Mutating a minibinder against a Ni,Fe-hydrogenase maturation factor

A methionine on one of the target's helices was the landmark of this site, with side chains from two binder helices gathered around it in the starting design. The target was a Ni,Fe-hydrogenase maturation factor from Archaeoglobaceae, and the binder was a 94-residue minibinder.

Target sequence: MVVVIGVGNLILGDDGFGIHVIEKMKEMDEFRGIKIVDAMTNSAFLLEAMDGEDKAIIVDAMDIGQEGVGVFRFNPNVEDFPSDVMLSMHDLHFKDVIAMARGVYRLPEEIVIVGVRPRRVELSMELSEECERHVDEVIEIVKRELGL

Starting binder: NRRLFFYALNELGKIKTKEASDELVKIVKDVAKGDDMDDKDKAGVIILVHGYLMANKDEEALEKVKEILEKNKDNPVIKKLLEAQEVTLEDLKQ

Backbone model:
């Protein structure tokens, strides 16, 4: 069905954005029954969460090349993922992870990545004011991607 | 436990020294030969290590991983991973 996946490191300021978003969603009644997974910064947990699902919605802090919120869509089974798109796991290029997984995992036909640009990556459990202001906007985007 | 293992492996992958790369390769070797982990978890380890070595552009370590996969390709999952790795290695040479 559909899974929502937060990616990030909660103790590194804005790098925890995806985790902050999914933790807030878990407290909201409108997401009751939605599969929500914390993948941390681990590509194995990310792949496990997506395995066998029809659609994955990934929330992450990443350089989206613009201000505000970016939304990216692709089918990992038939499309090359742009090599310059990175998740919080940017020591692992998402393209290389997906390329290795195609024959082994049942990847969803639709991946949606909802991203914001991090402003501060520092030892902190708090988001910058800029990223904090985008939390509700991102939740609304995820809600629309879920058809809610 | 499994979750702690993958957490530690992920943190090791972020360390960009020759010693860390050698340890990542050793882990792949142990996992590919062993019986203590199911095929999905073996795949997760190999994919995670491959991704870190690609990000570091560590061609020597990637070649060692390839050799390990070749020696263990009687496992169909490892054979598939080897085929996928060979395609991604072409990208590094450019």
């Amino acid at each position: 069905m559909v899974v929502v996946i937060g990616v990030g490191n909660l103790i590194l300021g804005d790098d925890g954005f995806g985790i902050h978003v999914i933790e807030k969603m878990k407290e909201m009644d409108e997401f009751r029954g939605i599969k929500i997974v914390d993948a941390m910064t681990n590509s194995a947990f990310l792949l496990e969460a997506m395995d066998g699902e029809d659609k994955a919605i990934i929330v992450d802090a990443m350089d989206i090349g613009q201000e505000g919120v970016g939304v990216f869509r692709f089918n990992p089974n038939v499309e090359d993922f742009p090599s310059d798109v990175m998740l919080s796991m940017h020591d692992l290029h998402f393209k290389d992870v997906i390329a290795m997984a195609r024959g082994v995992y049942r990847l969803p036909e639709e991946i949606v990545i909802v991203g914001v640009r991090p402003r501060r990556v520092e030892l902190s459990m708090e988001l910058s004011e800029e990223c904090e202001r985008h939390v509700d906007e991102v939740i609304e985007i995820v809600k629309r991607e879920l058809g809610l | 436990n499994r979750r702690l293992f993958f957490y530690a492996l992920n943190e090791l992958g972020k360390i960009k020294t020759k010693e860390a790369s050698d340890e990542l390769v050793k882990i792949v070797k142990d996992v590919a030969k062993g019986d203590d982990m199911d095929d999905k978890d073996k795949a997760g380890v190999i994919i995670l290590v491959h991704g870190y070595l690609m990000a570091n552009k560590d061609e020597e370590a990637l070649e060692k991983v390839k050799e390990i996969l070749e020696k263990n390709k009687d496992n169909p999952v490892i054979k598939k991973l080897l085929e996928a790795q060979e395609v991604t290695l072409e990208d590094l040479k450019q």

Every structure and outcome here was computed, and none was measured at the bench.

That methionine, M100, met binder I47 and H50 from helix 3, and L81, A84 and Q85 from helix 5. Binder helix 1 ran along the target's M40 to E48 stretch. Each mutant was built on the best design so far, called the incumbent, and compared with it.

Mutant 1. The A84L variant was set against the incumbent, and its predicted binding was far inferior. Binder position 84, in helix 5, rested on target M100 as either alanine or leucine. With leucine, however, binder I47 lost contact with target L47, and binder D91 came near the like-charged target D96. The larger side chain probably pushed the surrounding interface out of position.

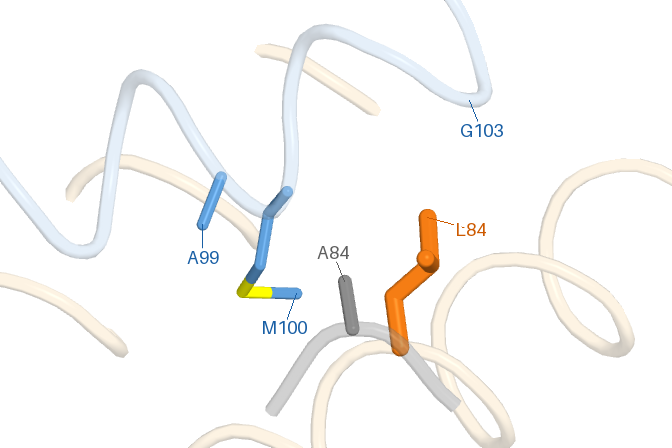
Binder A84L with target A99, M100 and G103, showing the old side chain in gray, the new one in orange and the target's residues in blue. The close-ups each come from a single predicted structure, whose polar contacts are dashed; the discussion ignores those that don't recur across predictions.

Mutant 2. With R2P, predicted affinity was lowered relative to the incumbent. R2, at the start of binder helix 1, had formed a salt bridge with target E48, whereas proline made no lasting contact. A hydrogen bond from binder N10 to target T41 also disappeared. Losing the charge pair was the simplest explanation, though proline's rigid backbone may have contributed.

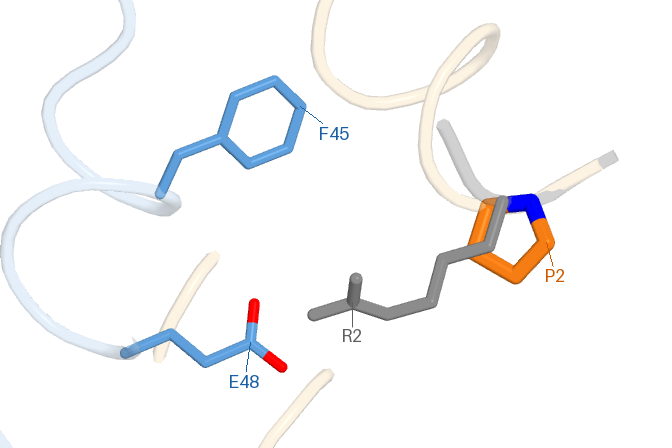
Binder R2P with target F45 and E48.

Mutant 3. The binder carrying T88E showed a predicted gain in affinity over the incumbent. T88, in helix 5, had only grazed target A99. The longer glutamate lay against both A99 and target D96, although this put two negative charges close together. The added packing may have outweighed the repulsion, but the contacts did not settle the matter. T88E was carried forward.

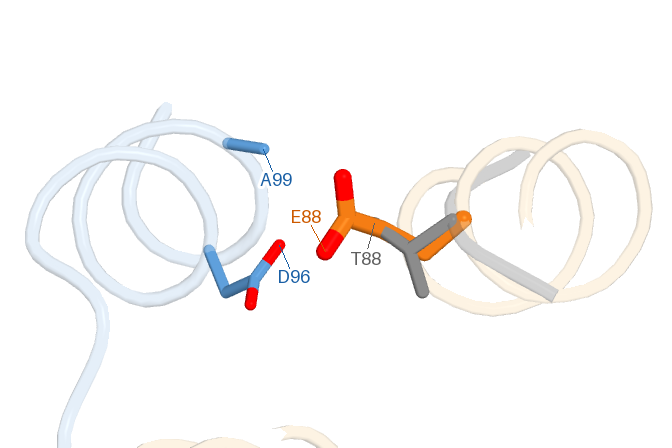
Binder T88E with target D96 and A99.

Mutant 4. With G44A included, the binder was predicted to underperform the incumbent. Position 44, in binder helix 3, only brushed target A44 and Y105 before and after. Binder L48 gained contact with target S43, but helix 1 suffered: F6 lost its backbone hydrogen bond to target N42 and its packing on F45, and N10 lost its hydrogen bond to the target T41 backbone. Even a methyl group seemed enough to shift how the binder sat.

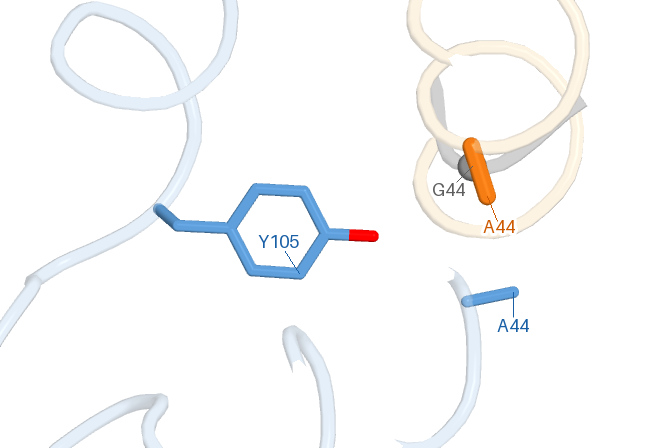
Binder G44A with target A44 and Y105.

Mutant 5. Swapping in G51A gave a stronger predicted binder. The helix 3 glycine had just reached target L92, and alanine lightly touched target H93, D96 and V97 instead. Binder Y52 moved from L92 to H93, binder A55 joined it there, and binder K40 gained a backbone hydrogen bond to target Y105. The costs were a hydrogen bond from binder N10 to target T41 and the salt bridge from binder K16 to target D91. A small side chain probably steadied the helix and helped seat it against H93. G51A was carried forward alongside T88E.

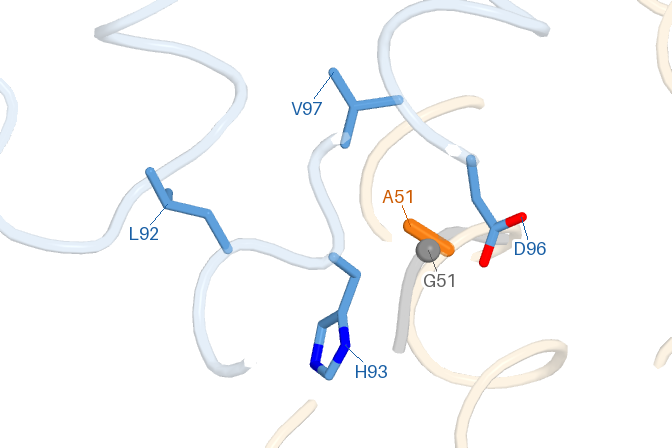
Binder G51A with target L92, H93, D96 and V97.

Mutant 6. G44A was tested again on the updated incumbent, and its predicted binding was inferior. Binder glycine 44 had skimmed target Y105, and alanine skimmed target A44 as well. Binder Y52 regained target L92, but Y7 left target M40, and both N10 and K14 lost hydrogen bonds to target T41. Helix 1 had loosened in both backgrounds, suggesting that glycine let the binder approach the target more closely.

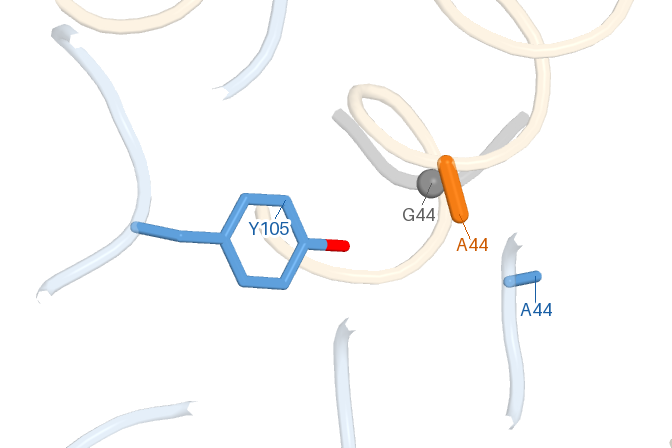
Binder G44A in the updated background, with target A44 and Y105.

Mutant 7. For I47M, predicted affinity fell far below the incumbent's. Binder I47, in helix 3, had sat in a hydrophobic pocket formed by target L47, V97, M100, A101 and Y105. The mutant could not be placed reliably on the target, so its contacts were unknown. Methionine is also hydrophobic but is longer, unbranched and more flexible, which suggested that the pocket depended on shape.

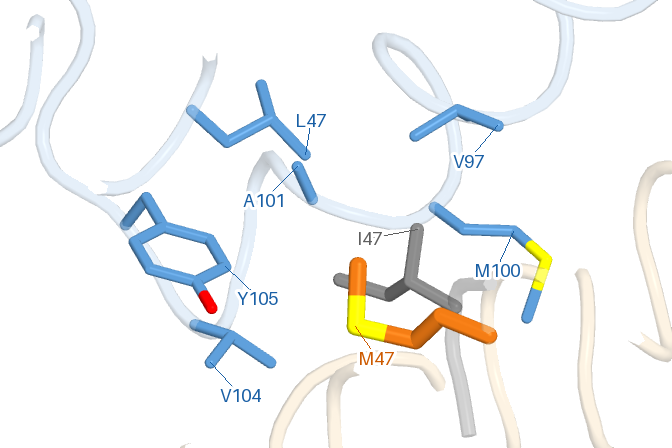
Binder I47M with target L47, V97, M100, A101, V104 and Y105.

Mutant 8. Compared with the incumbent, the binder carrying Q85N showed a predicted loss of affinity. Both amides lay against target M100 from helix 5, but in the mutant binder E88 no longer packed on target A99. Asparagine is one methylene shorter and less comfortable in a helix, so it may have disturbed this part of helix 5.

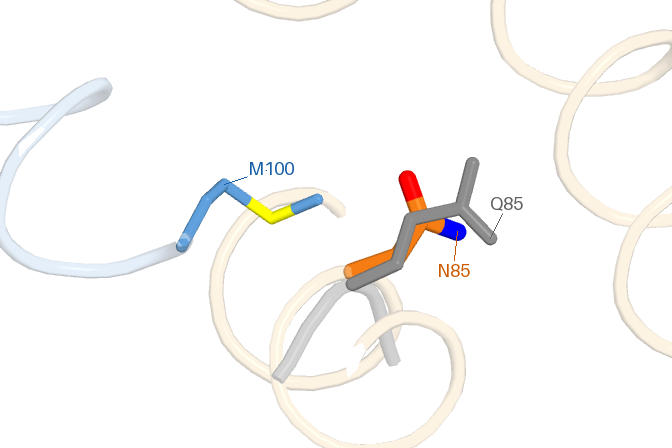
Binder Q85N with target M100.

Mutant 9. With V77D in place, the binder was expected to underperform the incumbent by a wide margin. Binder V77, in helix 5, was by now only lightly in touch with target V104, and so was the aspartate. The lost contacts lay in helix 1: Y7 with target M40, N10 with N42, and K14 with T41. The local contacts did not explain so large a drop. A charge in a hydrophobic setting may have upset the binder's own packing.

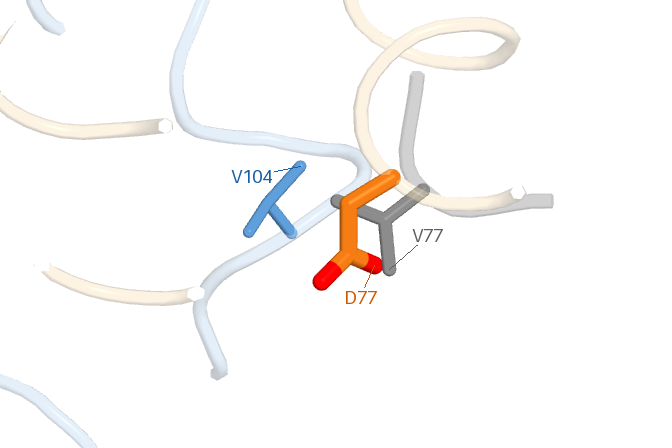
Binder V77D with target V104.

Mutant 10. Swapping in L81E left a much weaker predicted binder. L81 had covered target M100 and V104 from helix 5, and the mutant yielded no trustworthy bound arrangement. A carboxylate there would presumably have had to shed water against two nonpolar side chains that offered nothing in return.

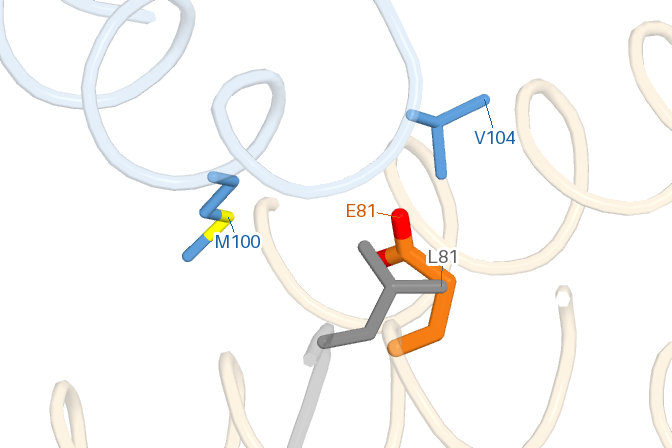
Binder L81E with target M100 and V104.

Mutant 11. The Y52H variant was set against the incumbent, and its predicted binding was superior. Y52, in binder helix 3, had leaned on target H93. Histidine kept that contact and added target D91, while binder K80 recovered the hydrogen bond to the target G103 backbone that it had made in the starting design. The smaller polar ring probably fitted this polar loop better. Y52H was carried forward with T88E and G51A.

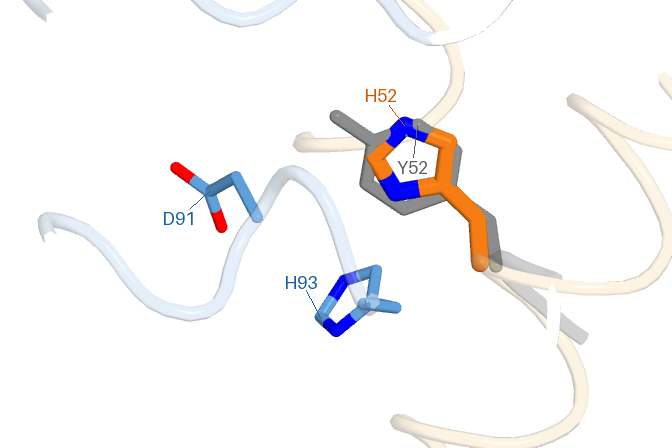
Binder Y52H with target D91 and H93.

Mutant 12. With A51K, predicted affinity was lowered. Binder A51 had made only glancing contact with target H93, D96 and V97. Lysine reached target S43, L92 and V97 and hydrogen-bonded to the target D91 backbone, but binder H52 lost its packing on D91. The extra contacts apparently did not pay for fitting a long, charged side chain into a tight space.

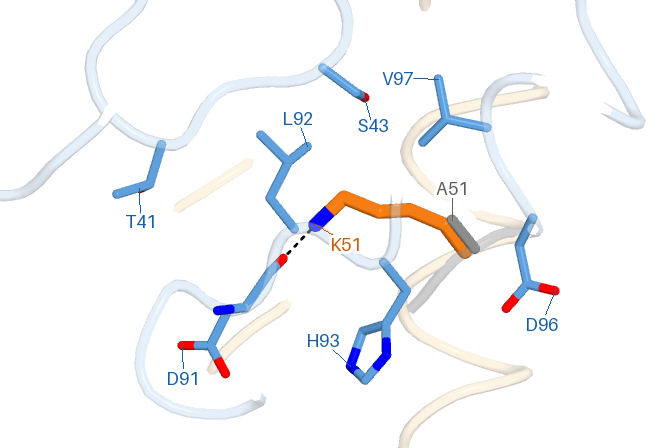
Binder A51K with target T41, S43, D91, L92, H93, D96 and V97.

Mutant 13. The binder carrying A84E showed a predicted loss of affinity against the incumbent. Glutamate kept alanine's contact with target M100 and added A99, while binder H52 came off target D91. As with leucine, excess size was the likely problem. The penalty was milder, perhaps because glutamate's flexible, polar end could turn toward water.

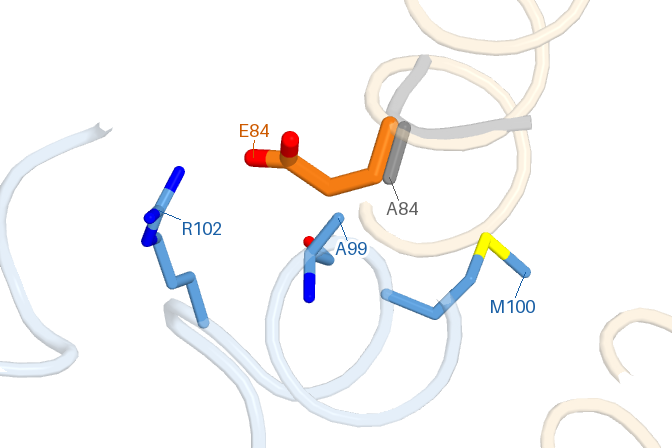
Binder A84E with target A99, M100 and R102.

Mutant 14. With Y7L included, the binder was predicted to track the incumbent closely. Y7, in helix 1, had rested on target M40, and leucine touched both M40 and F45. Hydrophobic bulk seemed sufficient here, with no evident need for the ring or its hydroxyl. The incumbent kept its tyrosine.

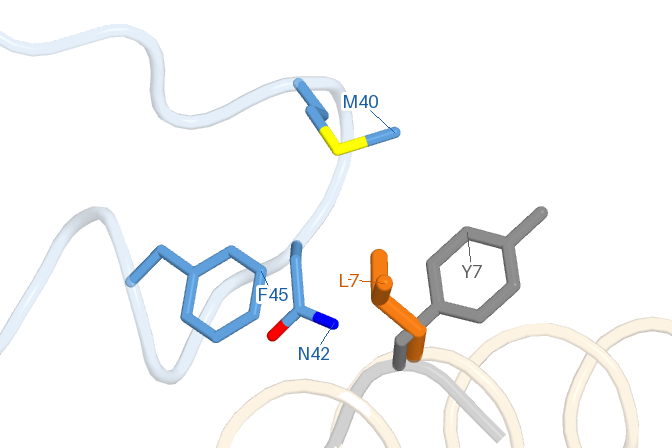
Binder Y7L with target M40, N42 and F45.

Mutant 15. Swapping in A51S left predicted binding much like the incumbent's. Serine packed against target H93, where alanine had only brushed H93, D96 and V97. Taken with the glycine and lysine results, this suggested that binder position 51 suited a small side chain, polar or not. Alanine was retained.

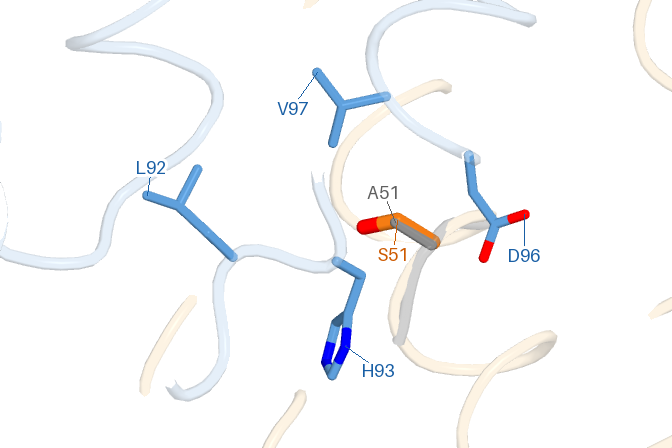
Binder A51S with target L92, H93, D96 and V97.

Mutant 16. The A84I variant was set against the incumbent, and its predicted binding was far inferior. Isoleucine still met target M100, but binder K14 and H52 both left target D91, and binder K80 lost its hydrogen bond to the target G103 backbone. Every larger residue tried at position 84 had fared worse than alanine, the branched hydrophobic ones most of all, pointing to a lack of room.

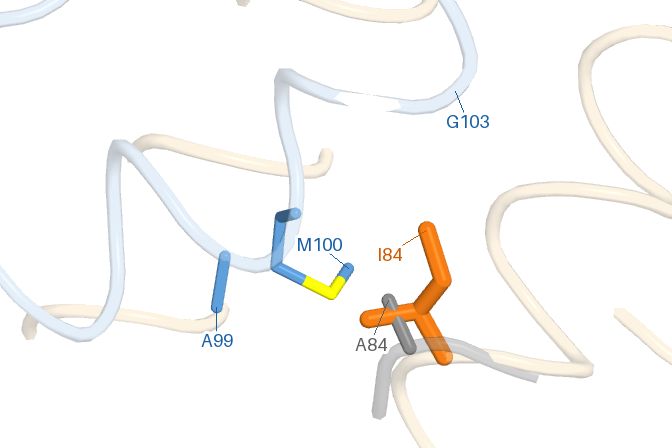
Binder A84I with target A99, M100 and G103.

Mutant 17. With K40D, predicted affinity dropped far below the incumbent's. Binder K40, in helix 3, had formed a salt bridge with target D51, packed along target Y105 and made a backbone hydrogen bond to it. Aspartate kept only the hydrogen bond, and binder H52 lost target D91. Reversing the charge and shortening the side chain probably both mattered, though this mutation could not separate them.

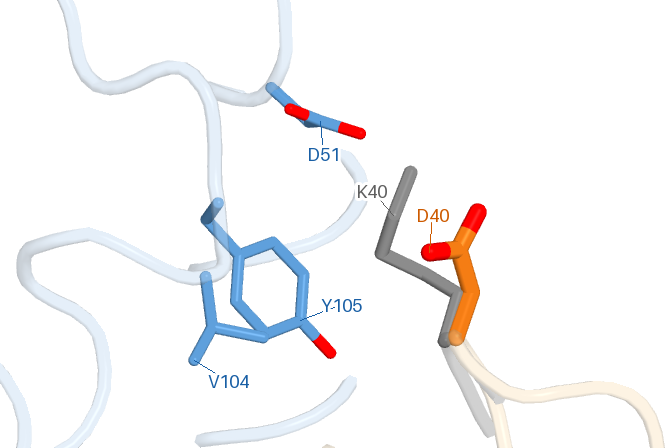
Binder K40D with target D51, V104 and Y105.

The best design overall was mutant 11, carrying G51A, Y52H and T88E. It was predicted to bind far better than the starting design, and its interface was modelled with confidence.

Final binder: NRRLFFYALNELGKIKTKEASDELVKIVKDVAKGDDMDDKDKAGVIILVHAHLMANKDEEALEKVKEILEKNKDNPVIKKLLEAQEVELEDLKQ

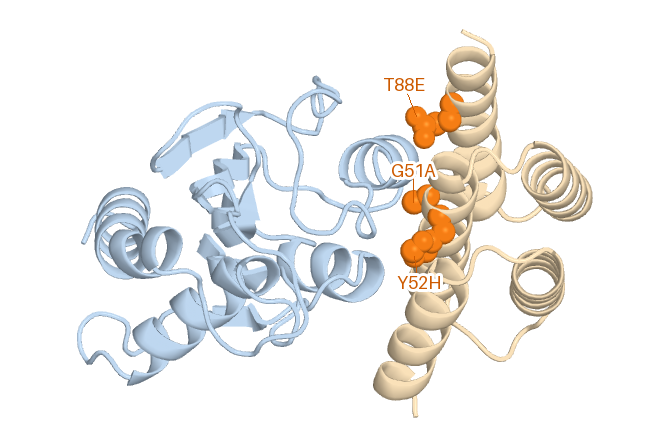
The whole final complex, with the target in pale blue, the binder in pale orange and the side chains that differ from the start as orange spheres.

At the center of the site, the predictions favored well-fitted hydrophobic side chains: isoleucine at binder 47 for the pocket of target L47, V97, M100, A101 and Y105, leucine at 81 over M100 and V104, and valine nearby at 77. Methionine at 47, or an acid at 77 or 81, was heavily penalized. The tight spots called for small residues, with glycine at binder 44, alanine at 84, and alanine or serine at 51. Larger ones were disfavored even when they added contacts.

Around the rim, the predictions favored positive charges at binder 40 and 2, facing target D51 and E48, and histidine over tyrosine at 52, beside target D91 and H93. In helix 5, glutamine was preferred to asparagine at 85, and glutamate to threonine at 88 despite the nearby target D96. Binder 7 accepted tyrosine or leucine against target M40. The changes to avoid were those that added bulk at the tight spots, put charge on the hydrophobic patch, or removed the basic side chains that paired with the target's acids.